Mutating a minibinder against RNA polymerase subunit alpha

The target is DNA-directed RNA polymerase subunit alpha from an unclassified Planctomycetota bacterium: MSDSRTFKSNSSSSSARSKGETREIMRIRWRDFELPSGVTLEESSATESFGRFFVEPFQQGFGHTIGNGLRRVLLSSIEGTSITGVSIDGVEHEFKTMEGVVEDVTDIVLALKDILVSLDGDGPVTLSVDKTGPCTVTAGDVECPTGVTVMNPELEICKVTGDGTPFKAELTVRRGRGFVASEETGEPMDQIGHIPMDAGFSPVRRVRYGVEATRVGKFTNYDRLVLEIWTDGTLAPQLALTEAAKIYRKHLNPFLQSTTPSVGVPVAEEVQAIDAAAERRKERHSALMSESIDRLELSTRARNCLDSSGILVLGDLVYKSKDDLIQIKNLGQTVLTEIEQKLAELDLSVGMIADEGAVAGT

The starting binder is an 81-residue minibinder: MPYDRRAIREEFKVRLREARRELGRLTPEQAERLIRDILEEAFRKVYGEDDPFWREDLNLVYKGRIMAHDIALLVRQAAAQ

Predicted structure:
Amino acid sequence: MSDSRTFKSNSSSSSARSKGETREIMRIRWRDFELPSGVTLEESSATESFGRFFVEPFQQGFGHTIGNGLRRVLLSSIEGTSITGVSIDGVEHEFKTMEGVVEDVTDIVLALKDILVSLDGDGPVTLSVDKTGPCTVTAGDVECPTGVTVMNPELEICKVTGDGTPFKAELTVRRGRGFVASEETGEPMDQIGHIPMDAGFSPVRRVRYGVEATRVGKFTNYDRLVLEIWTDGTLAPQLALTEAAKIYRKHLNPFLQSTTPSVGVPVAEEVQAIDAAAERRKERHSALMSESIDRLELSTRARNCLDSSGILVLGDLVYKSKDDLIQIKNLGQTVLTEIEQKLAELDLSVGMIADEGAVAGT
Amino acid sequence: MPYDRRAIREEFKVRLREARRELGRLTPEQAERLIRDILEEAFRKVYGEDDPFWREDLNLVYKGRIMAHDIALLVRQAAAQ
Repeated sequence: MSDSRTFKSNSSSSSARSKGETREIMRIRWRDFELPSGVTLEESSATESFGRFFVEPFQQGFGHTIGNGLRRVLLSSIEGTSITGVSIDGVEHEFKTMEGVVEDVTDIVLALKDILVSLDGDGPVTLSVDKTGPCTVTAGDVECPTGVTVMNPELEICKVTGDGTPFKAELTVRRGRGFVASEETGEPMDQIGHIPMDAGFSPVRRVRYGVEATRVGKFTNYDRLVLEIWTDGTLAPQLALTEAAKIYRKHLNPFLQSTTPSVGVPVAEEVQAIDAAAERRKERHSALMSESIDRLELSTRARNCLDSSGILVLGDLVYKSKDDLIQIKNLGQTVLTEIEQKLAELDLSVGMIADEGAVAGT
Repeated sequence: MPYDRRAIREEFKVRLREARRELGRLTPEQAERLIRDILEEAFRKVYGEDDPFWREDLNLVYKGRIMAHDIALLVRQAAAQ
């Protein structure tokens, strides 16, 4: 969101036409909002697993609006990894006891949920443990292929007290988002000897926010957001915050479009429609940039100027500045004016930025 | 202090052990209520009484079934003892 230009901000070339003209005009008033320019991390308290962030100024009340929204997204929706299933040799189900091992299988399964795994790829990956007692089996005893790291190797899984007692297990690690019940992780549910586990994929453990008063000029009733994020160490708090903000923004995008009331429309369809609409806009933009300059129906003189310079598709043309175009041989003001007029008929101009599809993300 | 979900599970386990005999004499509905009360006490203990978010997080865990597998494992383990 930018406060640089009054009321020119969102000339959406899109579906805004379904609304009355007065409503669209009335929604272009940003100049009186106080908006933060960035987010500050408190360096003195920052660790790999904790960050305290300050964001100011907000209009009164927006500290709570933004803080609560970000908090909920941080807790529910961040991507991470989890062990989603385990098979232990000699163990048919999760309530069994094991001879020569202090912990029962229930205790072992709960300990496995506390193992922190970093996974470079998309997964799933199978990890193994192969130990013989007497020993203490830790997360560090998990054999990891390339691209997999156990982040808490000292975590105790169990104690094998029996001399010569084997402990062999296979662990499945998956990547996912938020929390997923064991039925929905993709693990086999009715396989004897395989224990499916629910998955807390999110690396975010706790989030707090508070709102403090701050000053803008002589006024003292603006909001300062204080946001505290604890992670498990597999994701830096700064990155978790950025991801949460991206997710929150995507979920707000549907509200920027006009709607026709419809009885019984499922919420899931709205989300799918917005993802599809965004993808269609990106595809249409890319396709337009790849179209021949013949689409513009330029005069022979104008086309010859562009052809001689190797400008063959709309992308070649729109990403050049006026200064670049004027340097083309035989391209005078008359030809440039023709080009600009024809581009305007397609809602294009010269000197466009290659990433013009991005809105107020900066 | 950072919230550690392991701490909730450990506090729940301690309180569940103290209630083990009572749990075996309850109806399923009464047992479910007792289990929820124990979980609530665990959240209050770990977060601290003055933390403004423990109730909201408890509600998210309960409604989302986020610790349902952990609770089921611990309840069945306690019943077998």

The site on the target combines a basic patch (Arg71, Arg72, Arg205, Arg206, Arg208), acidic residues (Asp104, Asp107, Asp114) and nonpolar side chains such as Phe95, Leu110 and Phe179. Every structure here, and every gain, loss or tie in binding, is computed rather than measured. Each step mutates the parent, meaning the best design so far.

Step 1 evaluates I38A with Q77R. This binder is predicted to bind more weakly than the parent. Binder position 38, in helix 2, makes no lasting target contact with either side chain. In helix 4, Gln77 hydrogen-bonds to target Asp104 and Asp107, and Arg77 turns these into salt bridges, but binder Lys13 loses its own bridge to Asp107. Arginine may compete with that lysine, or alanine may loosen the fold.

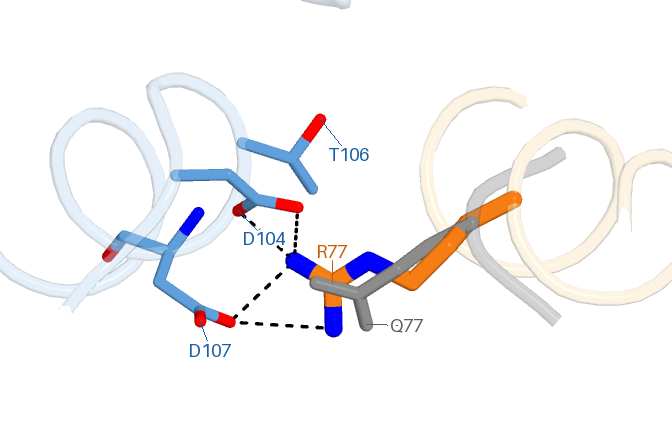
Q77R beside target Asp104, Thr106 and Asp107, with the old side chain gray, the new one orange and target residues blue. Dashes in these pictures mark polar contacts in a single prediction; the text goes by what most predictions agree on, which may be fewer bonds.

In step 2, upon Y3K and R76Q, the modelled complex forms less readily. Tyr3, in the binder's opening loop, lies against target Arg205 and Arg206. Lys3 keeps only Arg206 and brings a positive charge close to it, a plausible penalty. Gln76, in helix 4, retains the contact Arg76 has with target Phe95, though its share of the loss is unknown.

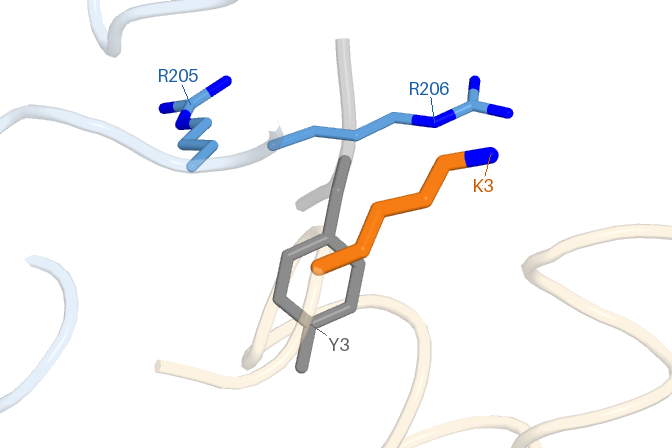
Y3K with target Arg205 and Arg206, the old binder overlaid on the new pose.

For the R65F variant in step 3, predicted binding deteriorates. Arg65, in helix 4, only grazes target Phe179 and Glu183, and Phe65 merely brushes Phe179. The new ring apparently finds no useful stacking to repay the lost charge.

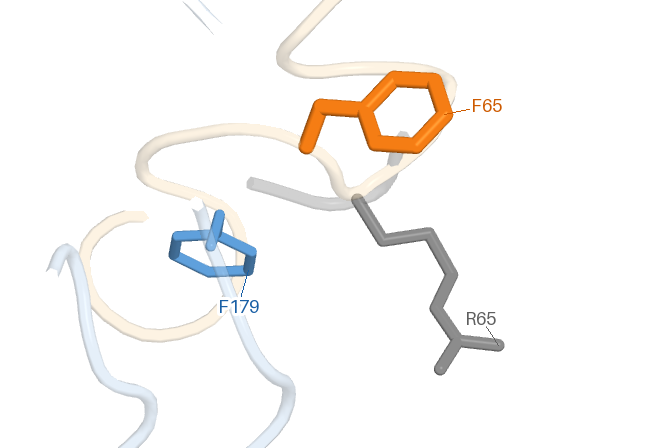
R65F near target Phe179, the old binder overlaid on the new pose.

Bearing M1I in step 4, the binder is expected to bind with about unchanged strength, and the parent stays. Met1 hydrogen-bonds to target Arg206 through backbone, while Ile1 is only just in reach of it. That bond at the chain's tip seems to matter little.

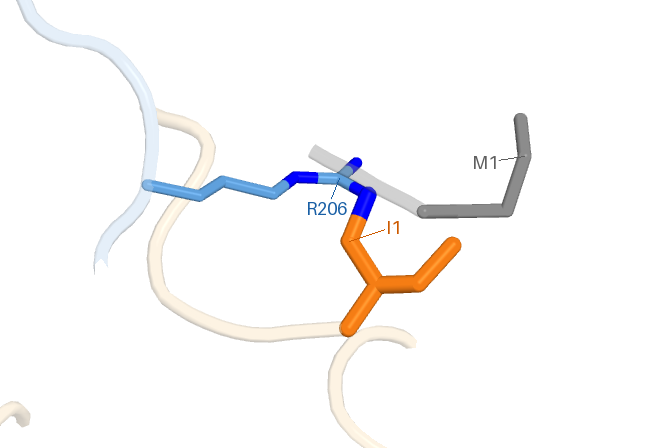
M1I near target Arg206, the old binder overlaid on the new pose.

In step 5, E56Y with Q77N greatly weakens predicted binding. Glu56, in helix 3, forms salt bridges with target Arg71 and Arg72, whereas neutral Tyr56 only skims Arg71. The shorter Asn77 holds target Asp104 but no longer bonds to Asp107. The binder also moves, and its Ile66 leaves target Phe179. Either loss of polar contacts could be responsible.

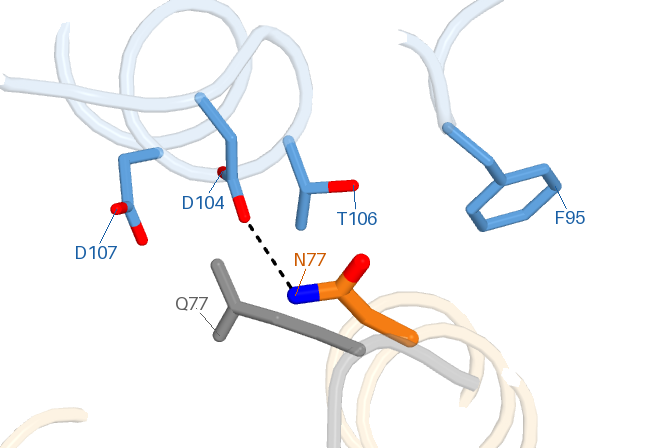
Q77N with target Phe95, Asp104, Thr106 and Asp107.

In step 6, P2E with D4L pushes computed binding far downward. Pro2 rests on target Trp230, a contact that Glu2 gives up for a faint one with Arg205. Leu4 settles against target Arg206, where Asp4 only grazed Arg205, and binder Tyr3 comes off Arg206. The opening loop may depend on proline's rigidity, aspartate's charge or both.

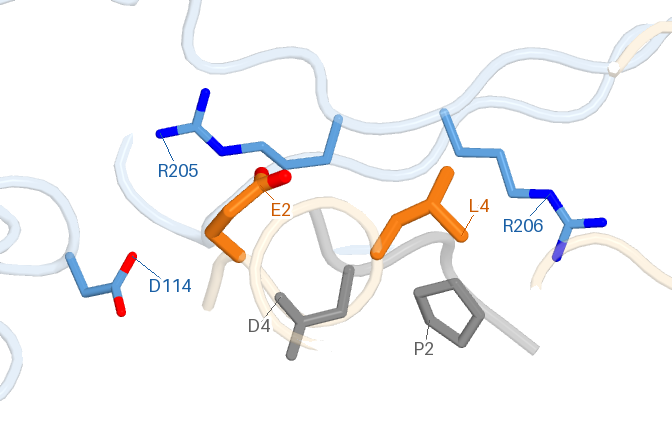
P2E and D4L with target Asp114, Arg205 and Arg206, the old binder overlaid on the new pose.

Step 7 evaluates Y62V with K63E. This binder is predicted to bind more strongly and becomes the parent. Neither helix 4 position holds a persistent target contact before or after, so contacts do not explain the gain. Swapping lysine for glutamate may suit the arginine-rich surface, but the mutations are not tested apart.

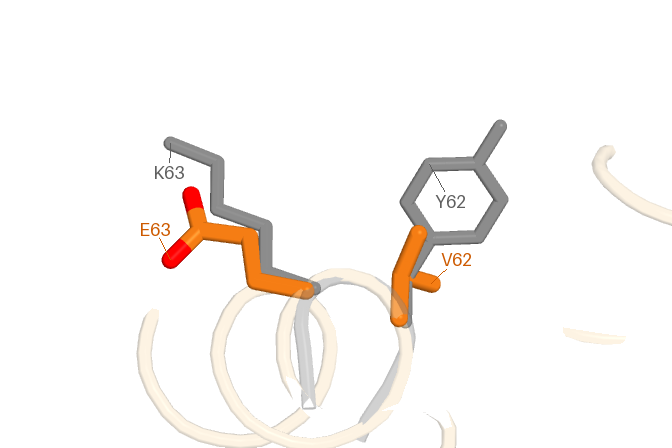
Y62V and K63E, with no target residue close enough to draw.

In step 8, upon I66E and Q77R, the complex is predicted to form less readily. Glu66, in helix 4, still lies against target Phe179, but a carboxylate is probably a poorer partner for that ring than isoleucine. Arg77 again bridges to target Asp104 and Asp107, while binder Leu73 loses touch with Thr106. Added salt bridges do not guarantee a better design.

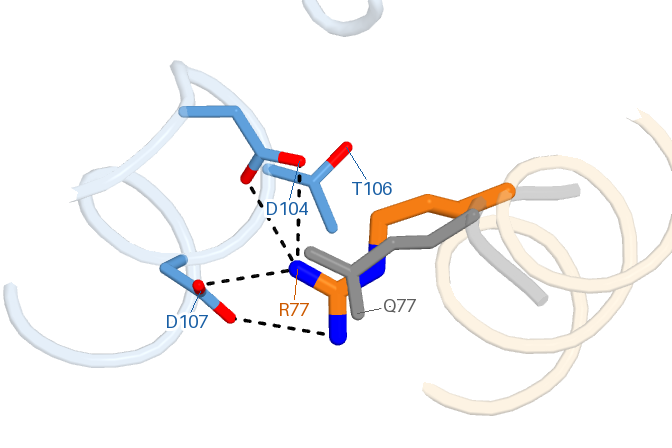
Q77R with target Asp104, Thr106 and Asp107.

For the V46A variant in step 9, modelled binding deteriorates. Neither valine nor alanine at this helix 2 position stays in contact with the target. The interface offers no explanation, though the smaller side chain may support the binder's fold less well.

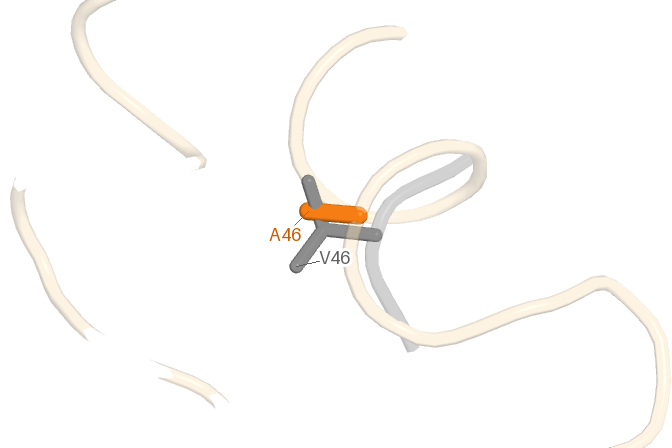
V46A, with no target residue near enough to show.

Bearing R65I and Q77R in step 10, the binder is predicted to bind far less strongly. The parent's Arg65 brushes target Phe179 and its Gln77 bonds to Asp104 and Asp107, but the variant cannot be placed reliably, so its contacts are unknown. As in step 3, a loss accompanies a nonpolar residue at 65, although Q77R confounds the comparison.

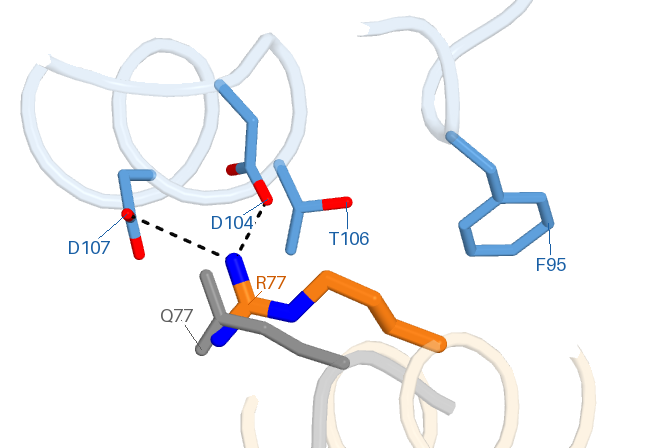
Q77R with target Phe95, Asp104, Thr106 and Asp107.

In step 11, V61S improves predicted binding and is carried forward. Val61, in the loop before helix 4, has no stable target contact, while Ser61 sits against target Leu75. The binder reseats itself: Val46 gains a backbone hydrogen bond with target Arg206, Arg6 bonds to the backbone of target Glu156, and Asp51 loses its bridge to Arg206. A small residue here may let the loop approach more closely.

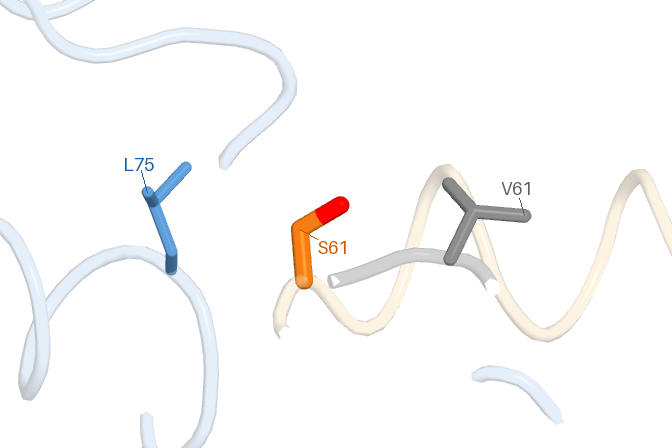
V61S beside target Leu75, the old binder overlaid on the new pose.

In step 12, L73W pushes expected binding downward. Leu73, in helix 4, nestles among target Phe95, Thr106 and Leu110. Trp73 keeps Thr106 and Leu110 and reaches Glu94, Val109 and Ile195, but loses Phe95. Leucine's shape seems to fit better than a broad ring that touches more of the target.

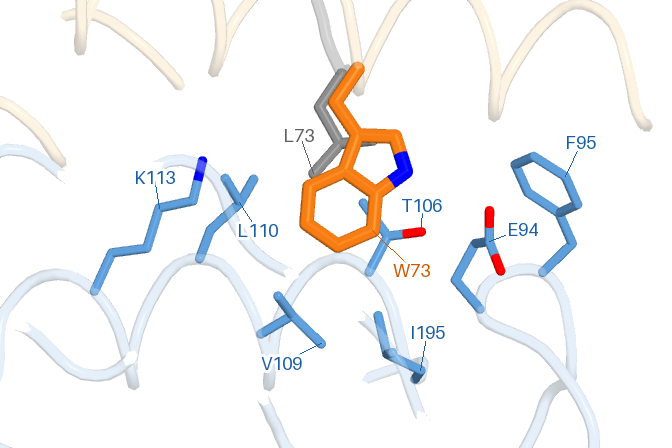
L73W among target Glu94, Phe95, Thr106, Val109, Leu110, Lys113 and Ile195.

Step 13 evaluates L60D. This binder is predicted to bind more strongly and becomes the parent. Leu60, in helix 3, leans on target Arg72, whereas Asp60 makes no consistent contact. No new bond accounts for the gain, but a negative charge near the basic patch may help at a distance.

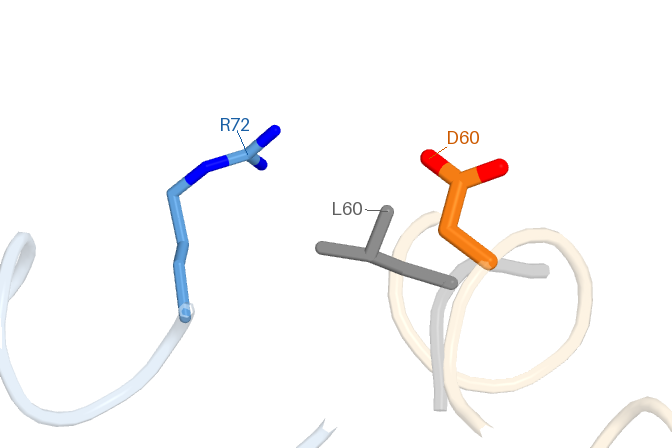
L60D near target Arg72.

In step 14, upon E63M and L73I, the modelled complex forms far less readily. In the current parent, Glu63 has a salt bridge with target Arg205, which neutral Met63 scarcely reaches. Ile73 keeps target Leu110 but loses Phe95 and Thr106, perhaps because it branches too near the backbone. Binder Val46 also comes away from target Arg206. Both mutations remove contacts, so neither can take the whole blame.

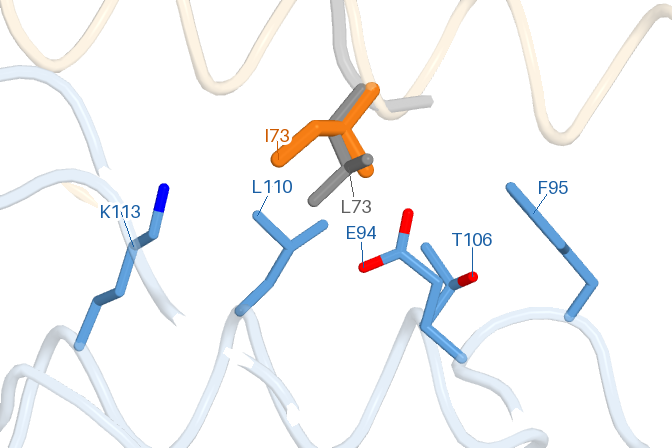
L73I with target Glu94, Phe95, Thr106, Leu110 and Lys113.

For the F53Y variant in step 15, predicted binding deteriorates. Phe53, in the loop before helix 3, lies against target Arg71 and Tyr209, while Tyr53 rests on Arg208 instead. The added hydroxyl may not fit the original spot, and a new bridge from binder Asp60 to target Arg72 does not make up the difference.

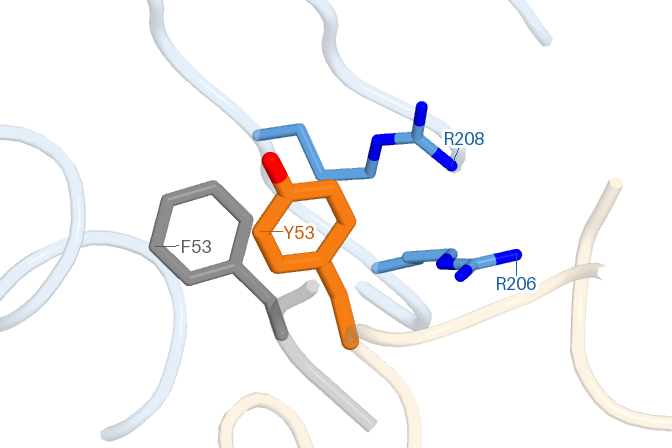
F53Y with target Arg206 and Arg208, the old binder overlaid on the new pose.

Bearing D57E and R76F in step 16, the binder is expected to bind less strongly. Asp57, in helix 3, bridges to target Arg71 and touches Leu75. Glu57 has the same charge but only glancing contacts, which suggests that length matters. Phe76 loses the contact Arg76 makes with target Phe95, and binder Val46 parts from target Arg206. The effects of the mutations cannot be separated.

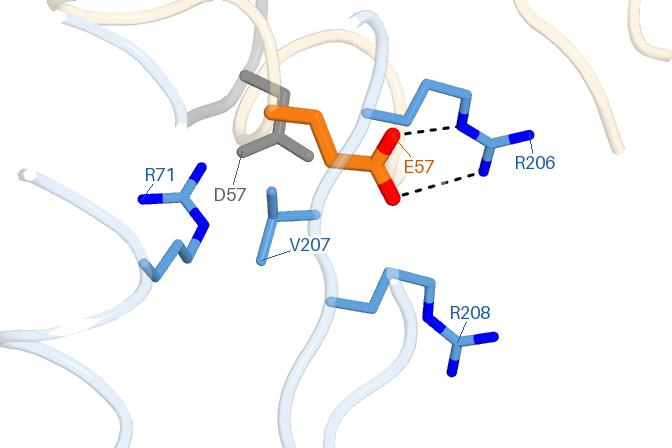
D57E with target Arg71, Arg206, Val207 and Arg208, the old binder overlaid on the new pose.

The best design is the one from step 13, carrying L60D, V61S, Y62V and K63E: MPYDRRAIREEFKVRLREARRELGRLTPEQAERLIRDILEEAFRKVYGEDDPFWREDLNDSVEGRIMAHDIALLVRQAAAQ

It is predicted to bind far better than the start, and its interface is modelled with confidence. Val62, which has no lasting contact when introduced, now forms a backbone hydrogen bond with target Leu75 and lies against Ser76, Gly178, Gly200 and Ser202.

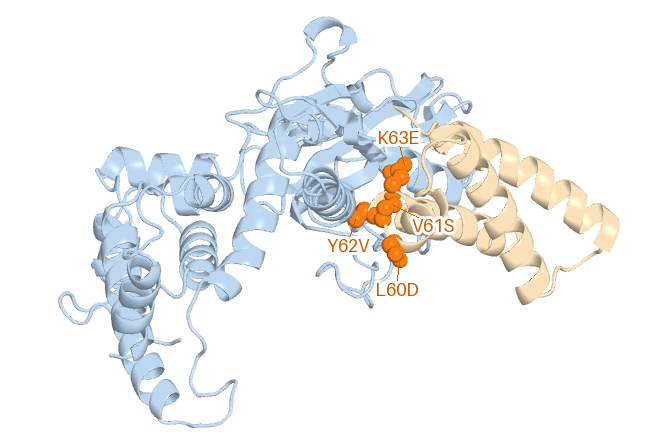
The final complex, with the target pale blue, the binder pale orange and side chains that differ from the start as orange spheres.

The predictions favor a binder that meets the target's arginines with acids: Glu56 and Asp57 at Arg71 and Arg72, Glu63 at Arg205, Asp50 and Asp51 at Arg208 and Arg206, and Asp60 nearby. At the target's acidic residues they favor Arg6 and Arg9 facing Asp114, Lys13 facing Asp107, and Gln77 bonding to Asp104 and Asp107. Binder Asp70 pairs with target Lys113. Several of these pairings are seen in the models without being tested by mutation.

The favored nonpolar contacts depend on shape: binder Leu73 among target Phe95, Thr106 and Leu110, Phe53 against Arg71 and Tyr209, Ile66 against Phe179, and Pro2 against Trp230. Small residues at binder positions 61 and 62 suit the surface around target Leu75.

Single mutations argue against tryptophan at 73, tyrosine at 53, phenylalanine at 65 and alanine at 46. Paired mutations argue, less conclusively, against lysine at 3, glutamate at 66, neutralizing Glu56 or Glu63, lengthening Asp57, and replacing Pro2, Arg76 or Gln77.